The target was a phosphoesterase, with the sequence: MLIGIMSDTHDNLPAIRKAVEFFNERNVDLVIHAGDYVAPFVARELKKLKAPLKGVFGNNDGERKGLYEALGIYDELIELEADGMKIAVTHGTNEVLVKALAHSRLYDVVVVGHTHRYEIQEVGRTVLVNPGEVCGYVTGVKSVALLDTRKREVQIINIDNGELLGAMSL

The starting binder was a nanobody, numbered sequentially along its chain: EVQLVESGGGLVQPGRSLTLSCAASGFTVSNDYMGWYRQAPGKQRELVAAIDRRKPIYADSVKGRFTISRDNAKNSIYLQMNSLRPEDTALYYCARGAVSQDDDKTVWGQGTQVTVSS

Predicted structure:
Amino acid sequence: MLIGIMSDTHDNLPAIRKAVEFFNERNVDLVIHAGDYVAPFVARELKKLKAPLKGVFGNNDGERKGLYEALGIYDELIELEADGMKIAVTHGTNEVLVKALAHSRLYDVVVVGHTHRYEIQEVGRTVLVNPGEVCGYVTGVKSVALLDTRKREVQIINIDNGELLGAMSL
Amino acid sequence: EVQLVESGGGLVQPGRSLTLSCAASGFTVSNDYMGWYRQAPGKQRELVAAIDRRKPIYADSVKGRFTISRDNAKNSIYLQMNSLRPEDTALYYCARGAVSQDDDKTVWGQGTQVTVSS
Repeated sequence: MLIGIMSDTHDNLPAIRKAVEFFNERNVDLVIHAGDYVAPFVARELKKLKAPLKGVFGNNDGERKGLYEALGIYDELIELEADGMKIAVTHGTNEVLVKALAHSRLYDVVVVGHTHRYEIQEVGRTVLVNPGEVCGYVTGVKSVALLDTRKREVQIINIDNGELLGAMSL
Repeated sequence: EVQLVESGGGLVQPGRSLTLSCAASGFTVSNDYMGWYRQAPGKQRELVAAIDRRKPIYADSVKGRFTISRDNAKNSIYLQMNSLRPEDTALYYCARGAVSQDDDKTVWGQGTQVTVSS
């Protein structure tokens, strides 16, 4: 299974469009959004994804009823399993929660956002993945992640030029 | 103190080969996440190849042309660059540590320049 991971889109419709096009071109099987959409109108671009979208709320997601109605987002923490890989997703507003999930030994991957800075960090048996920001407003770098659950590999990709920003085996 | 020293850069013609070396001190390379990155003027730094305990990972732009390797006896990593193209022109850095946009978790070498030109 090839999983696209994005976060912190912050209403940047052109950047969201690029991320959607990238994931569709790569034929991802699932997309995870780690929060901070922010407004429900971003659904007009996110619904162009060929793959299903799963996600969590971030700290800036104030239109929660609208996000639920448009995209089915309803929780601040979700869990999923793909090819035996256990994955937790939370935005990362609560650093204590992130540390607890990463050190729990329950997950192979913990997906976060919030900081707008991409990161892949090994924490015991768990890999903490932040795809960075799609919006580019904080760092100037627009990025997403690809998680290949069969190859057991995660990559961070610049969506403006397709360049590899980082990668790690699981 | 942890240090990384790159060598082997230079000016080469398109289609030729170069080998970059990265000598490490202050830690052992045997099980660490190590990588080669490159940065052309005015561009963001990009990962070229990474090596860890499992298998190497390559950027699509260099796959099949570049090979990363590790020599534990010499505490070094290498980048074999074949079929060089002008777009491979960049400052090449050796790096150690987690993949992070923040530099505080990564140790960088000084870089070695590779210029591919007719």

All structures and effects on binding described here came from computation, not from experiment.

The first step changed Y to P at position 33, in the binder's CDR1, and predicted binding stayed about the same. The tyrosine had rested against target M168, whereas proline made no steady contact. A new hydrogen bond between binder D52 and target S169 may have offset the loss. The starting design remained the parent sequence.

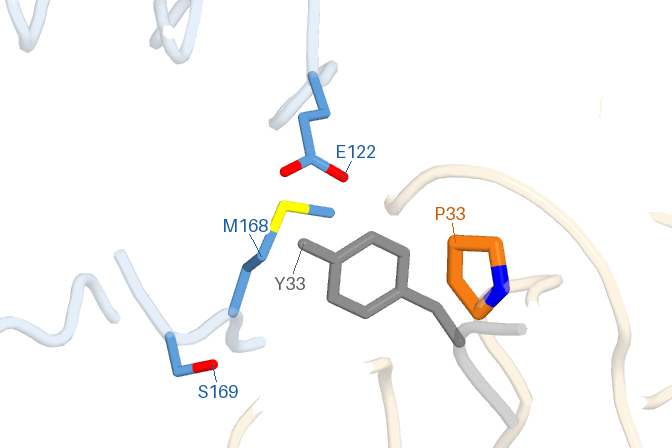
Y to P at position 33, with the old side chain gray, the new one orange, and target E122, M168 and S169 blue. Here and below, any dashes link polar atoms that lie close in one sampled model; the text follows the consensus of the predictions, so the two can differ.

Changing D to L at position 52, in CDR2, was computed to be strongly unfavorable. Both side chains only grazed the target, but with leucine present, binder R54 lost its salt bridge to target E122 and its contacts with S169. The branched, nonpolar group may have unsettled this polar neighborhood, outweighing a new contact between binder A98 and target Q121.

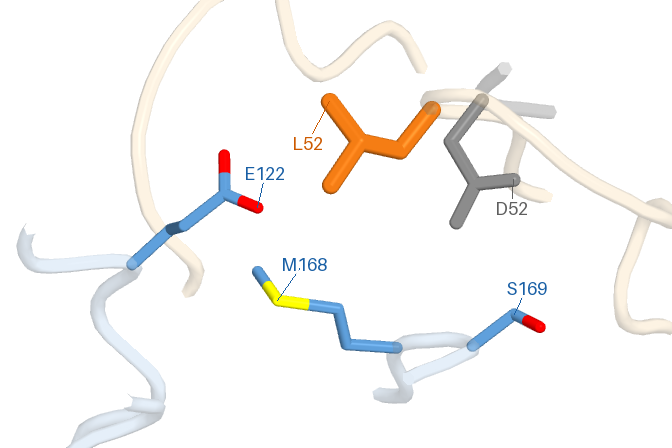
D to L at position 52, beside target E122, M168 and S169.

The next step combined Y to R at position 33 with A to Y at position 59, in CDR2, and predicted binding was weaker. Arginine traded the contact with target M168 for a hydrogen bond to the backbone of A167, while tyrosine lay against target L164 as alanine had. The cost could not be assigned to either change.

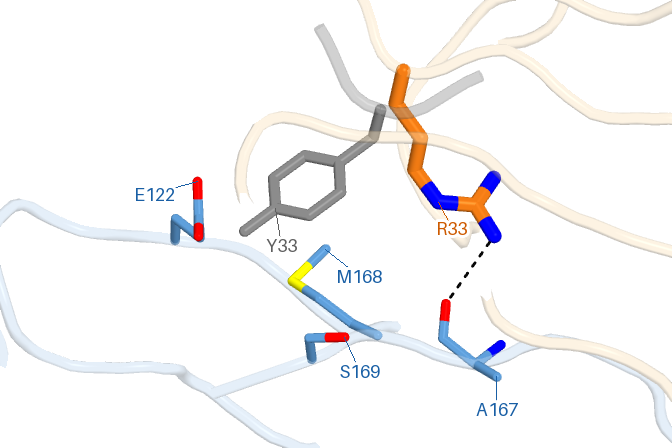
Y to R at position 33, with target E122, A167, M168 and S169.

In CDR3, V to M at position 99 together with Q to L at position 101 was expected to reduce affinity greatly. The backbone pairing with target I120 and Y118 survived. Methionine, however, left target Y118 and G166 for A167 and M168, and leucine could not supply glutamine's side-chain hydrogen bonds to T139 and the Y118 backbone. Binder S100 gained contact with target E119, but binder D102 lost its salt bridge to target R117.

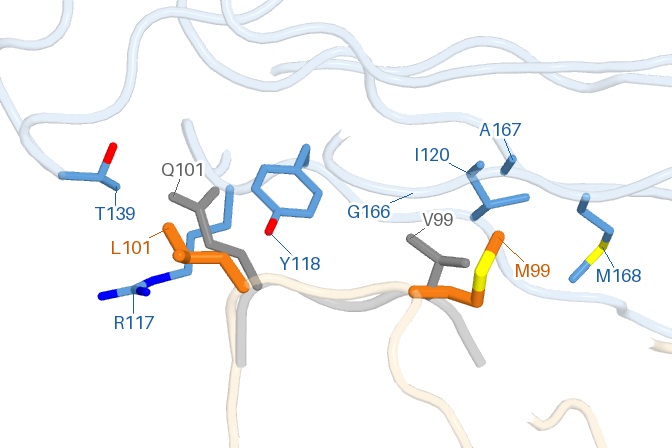
V to M at position 99 and Q to L at position 101, among target R117, Y118, I120, T139 and G166 to M168.

Predicted binding was much weaker with I to W at position 57, in CDR2, plus Q to I at position 101. Tryptophan met target E153 and L164 in place of M168 and S169, and binder framework residue L47 lost its backbone hydrogen bond and contact with L164, suggesting that the large ring disturbed the fit. At position 101, isoleucine gave up glutamine's side-chain hydrogen bonds and reached target V141.

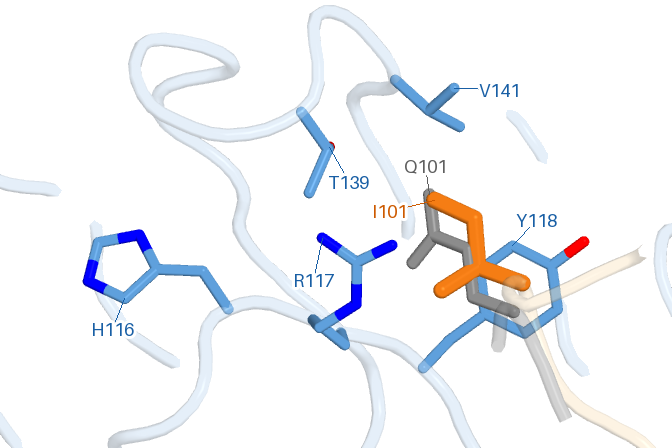
Q to I at position 101, with target H116, R117, Y118, T139 and V141.

A change of Y to D at position 33 was computed to be highly unfavorable. It removed the contact with target M168 and set a negative charge near target E122. Since proline had shed the same contact at no evident cost, repulsion between the carboxylates was the likelier explanation.

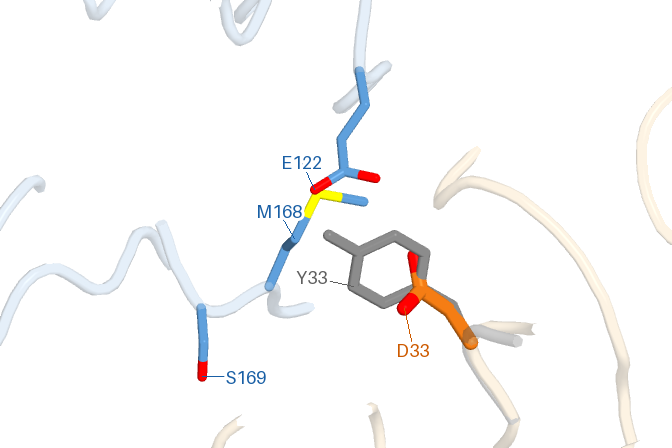
Y to D at position 33, near target E122, M168 and S169.

With I to K at position 57, predicted affinity fell sharply. Isoleucine had lain across target A167, M168 and S169. Lysine reached E153 and formed a hydrogen bond to S169, but no longer touched M168. A flexible, charged chain was apparently a poor substitute for compact hydrophobic cover, even with an added polar bond.

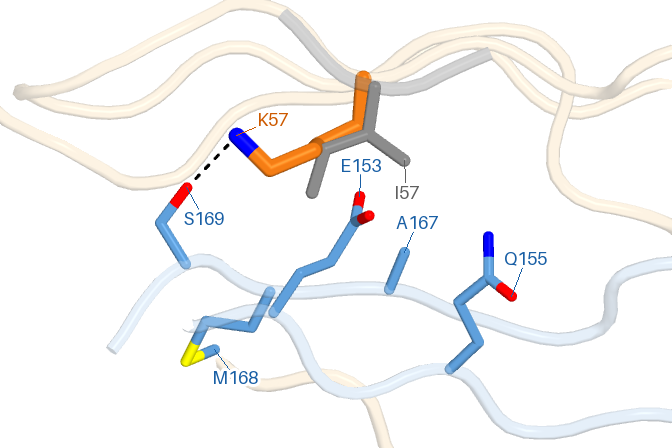
I to K at position 57, with target E153, Q155, A167, M168 and S169.

Changing A to I at position 59 was expected to reduce affinity by a wide margin. Alanine had fitted against target L164, yet the larger isoleucine scarcely reached it, and the backbone hydrogen bond from binder L47 to L164 disappeared. The extra bulk probably pushed this stretch of target away. The parent sequence was still the starting design.

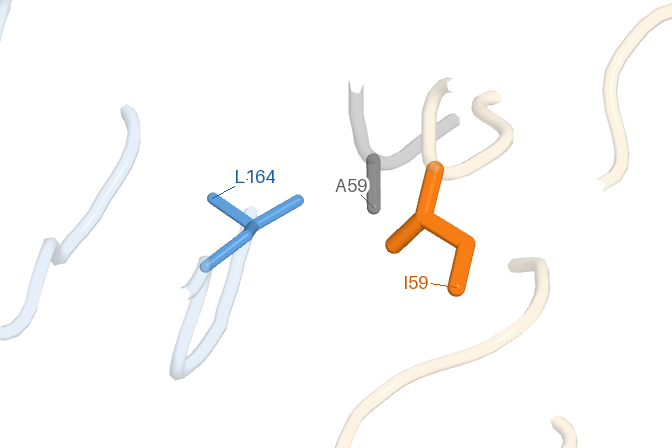
A to I at position 59, beside target L164.

The following step paired Y to N at position 33 with K to G at position 55, in CDR2, and predicted binding was stronger. Asparagine kept the contact with target M168 and added a hydrogen bond to E122, a natural partner for a neutral amide. Position 55 only skimmed the target before and after. Binder D52 gained a hydrogen bond to target S169 and binder A98 met target Q121, although binder R54 lost its bonds to E122 and the S169 backbone and approached the like-charged target R152. Neither change could be credited alone, and both entered the parent sequence.

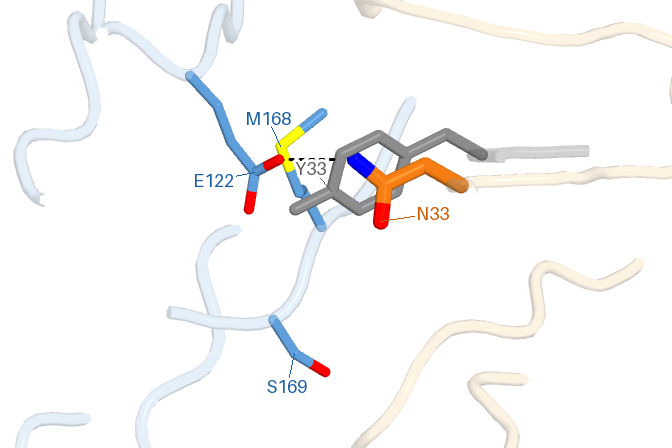
Y to N at position 33, with target E122, M168 and S169.

On this new parent sequence, N to F at position 33 was computed to be unfavorable. Phenylalanine still touched target M168 but could not hydrogen-bond to E122, and binder A98 parted from target Q121. This suggested that the small amide offered something that an aromatic ring did not.

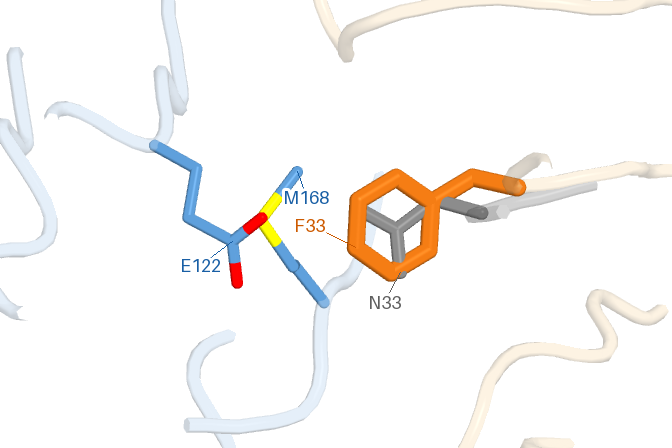
N to F at position 33, near target E122 and M168.

Predicted binding weakened with V to I at position 99. Isoleucine preserved the backbone hydrogen bond to target I120 and the contacts with I120 and G166, but lost the one with Y118. Methionine had lost it too, so the site seemed closely matched to valine's size.

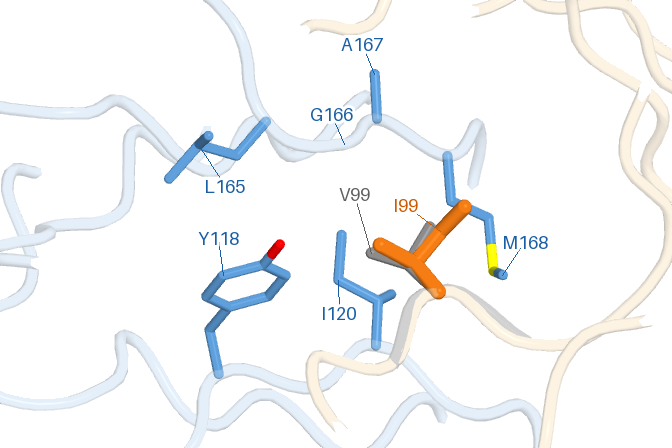
V to I at position 99, among target Y118, I120 and L165 to M168.

A change of D to N at position 52 was expected to enhance affinity. Of aspartate's contacts with target S169, asparagine retained only the hydrogen bond to the backbone, so the benefit probably arose nearby. Binder R53 and R54 both formed salt bridges with target E122, R54 was no longer close to target R152, and the backbone of binder G55 bonded to S169. Removing the charge while keeping a polar group, which leucine had lacked, may have freed the arginines to engage the target. The change was carried forward.

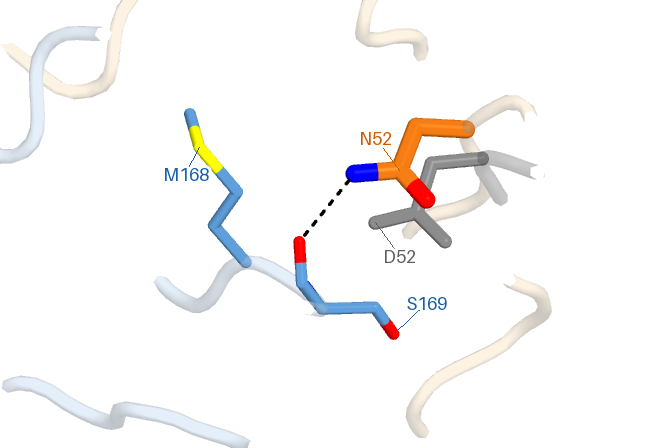
D to N at position 52, beside target M168 and S169.

Next, I to Y at position 57 made predicted binding far weaker. Tyrosine hydrogen-bonded to target Q155 and reached L164 but, like tryptophan, abandoned M168 and S169. Binder framework residues K43 and E46 lost their respective salt bridge and close contact with target E163, and a backbone bond to S169 passed from binder G55 to P56. Loss of the M168 contact was common to all the replacements for I57 and may have contributed each time.

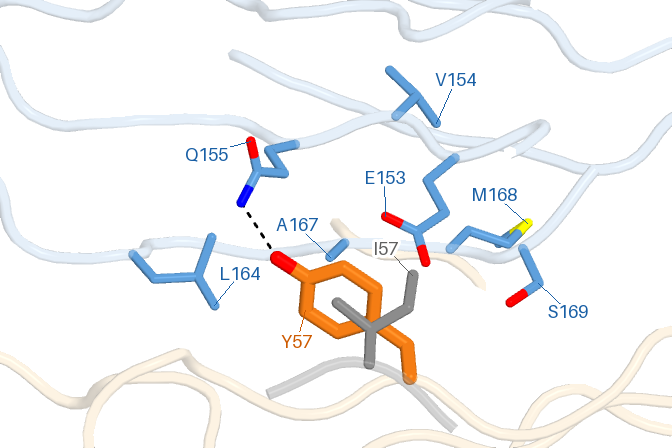
I to Y at position 57, with target E153, Q155, L164, A167, M168 and S169.

Changing D to S at position 104, in CDR3, was computed to be roughly neutral and was not kept. Neither residue engaged the target steadily. The salt bridge between binder D102 and target R117 was lost, which hinted that it contributed little.

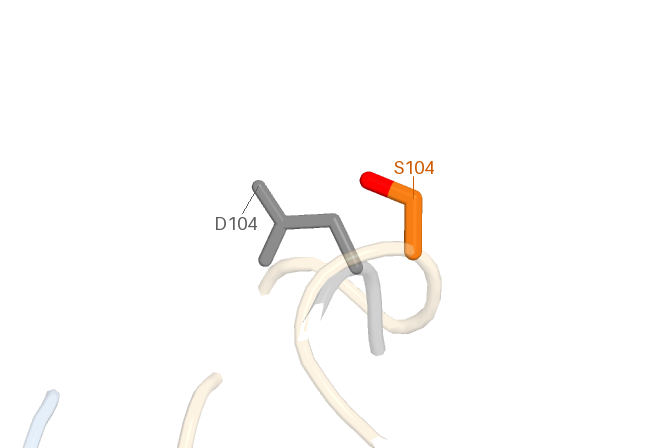
D to S at position 104, with no target residue near enough to be drawn.

Made alone, Q to I at position 101 left predicted affinity essentially unchanged. Isoleucine maintained the backbone pairing with target Y118 and the contacts with R117, Y118 and T139, and a new nonpolar contact with V141 may have repaid the lost side-chain hydrogen bonds. This pointed to W57 as the likely liability in the earlier pair, although the parent sequence had since changed. Glutamine was retained.

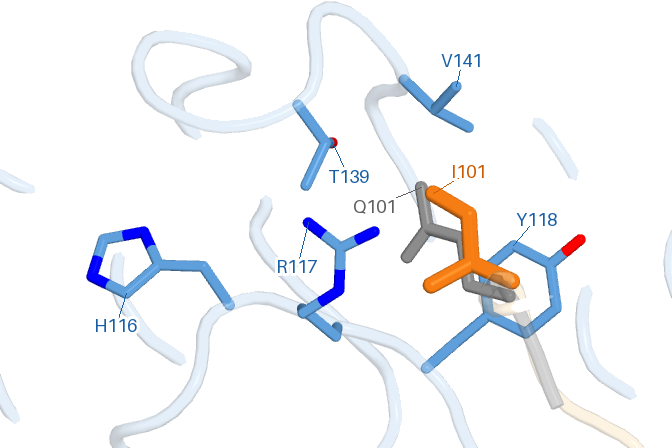
Q to I at position 101, among target H116, R117, Y118, T139 and V141.

In CDR2, P to I at position 56 was computed to be favorable, and it joined the parent sequence. Both residues merely brushed target E153 and S169, while the salt bridge from binder R53 to target E122 and the bond from binder G55 to S169 were lost. The contacts did not explain the gain, though releasing proline's backbone constraint might have played a part.

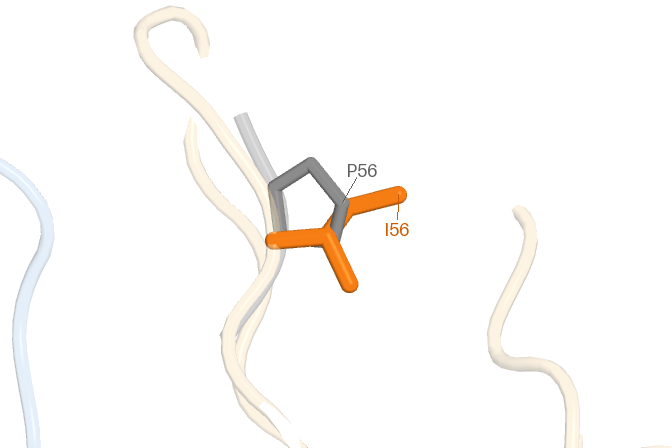
P to I at position 56, with no target residue within drawing range.

Together, G to A at position 55 and S to T at position 100, in CDR3, were expected to reduce affinity and were set aside. Position 55 remained at the fringe of target S169, and threonine only grazed target Y118 and E119. Binder N33 regained a hydrogen bond to target E122 that had lapsed in the parent sequence, and binder I57 again touched S169, so the contacts offered no clear reason for the decline.

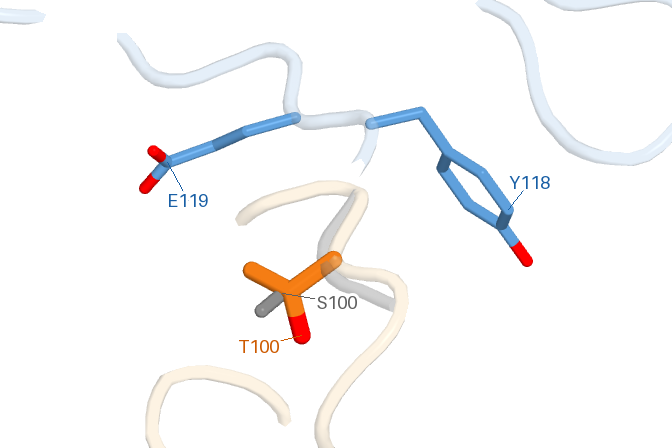
S to T at position 100, near target Y118 and E119.

With R to K at position 54, in CDR2, predicted binding was about level, and arginine was kept. Lysine stayed against target S169 and L170 but lacked the salt bridge to E122 and the hydrogen bond to the S169 backbone. Hydrogen bonds gained from binder N33 to target E122 and from binder Q44 to target N158 may have compensated.

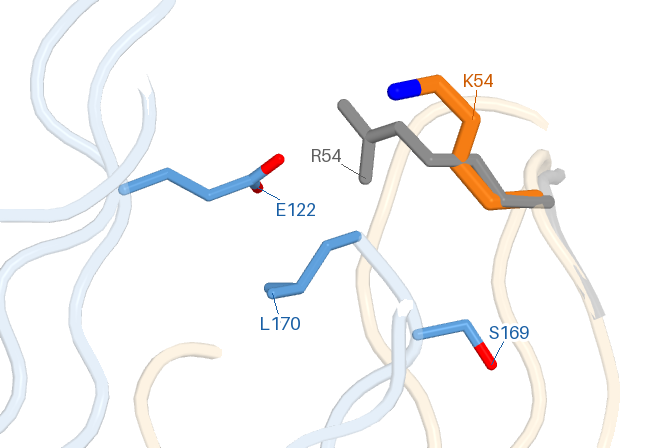
R to K at position 54, with target E122, S169 and L170.

The best design carried Y to N at position 33, D to N at position 52, K to G at position 55 and P to I at position 56. Its predicted binding was far stronger than that of the starting nanobody, and its interface was modelled with confidence.

Its sequence was: EVQLVESGGGLVQPGRSLTLSCAASGFTVSNDNMGWYRQAPGKQRELVAAINRRGIIYADSVKGRFTISRDNAKNSIYLQMNSLRPEDTALYYCARGAVSQDDDKTVWGQGTQVTVSS

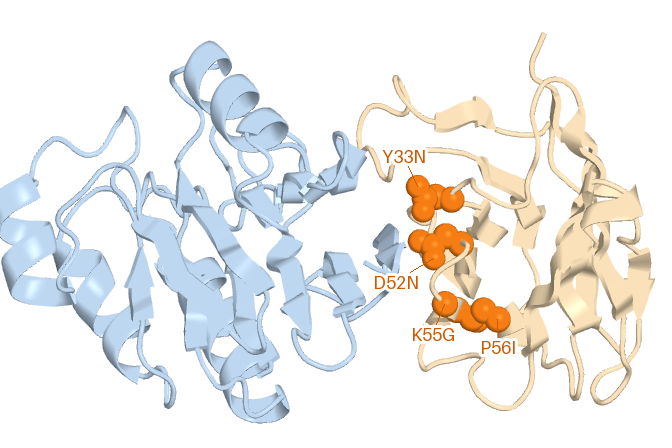
The whole final complex, with the target pale blue, the binder pale orange, and side chains that differ from the start as orange spheres.

Overall, the predictions favored a binder that paired its backbone with the target's and surrounded those bonds with closely fitted side chains. Binder L47, V99 and Q101 made the backbone bonds, to target L164, I120 and Y118 respectively. Compact hydrophobic residues were preferred at three binder positions: isoleucine at 57 over target A167 and M168, alanine at 59 against L164, and valine at 99 against Y118, I120 and G166. Position 101 accepted either glutamine or isoleucine.

Near target E122, M168 and S169, the predictions favored neutral amides at binder positions 33 and 52, with arginine or lysine at 54. Isoleucine at 56 was preferred to proline despite making little contact, and glycine at 55 belonged to a favorable pair but was never tested alone. Binder D102 and K105 formed salt bridges to target R117 and E119, though the former appeared dispensable. The features to avoid, on these predictions, were an acid at position 33, leucine at 52, an aromatic ring or lysine at 57, and added bulk at 59 or 99.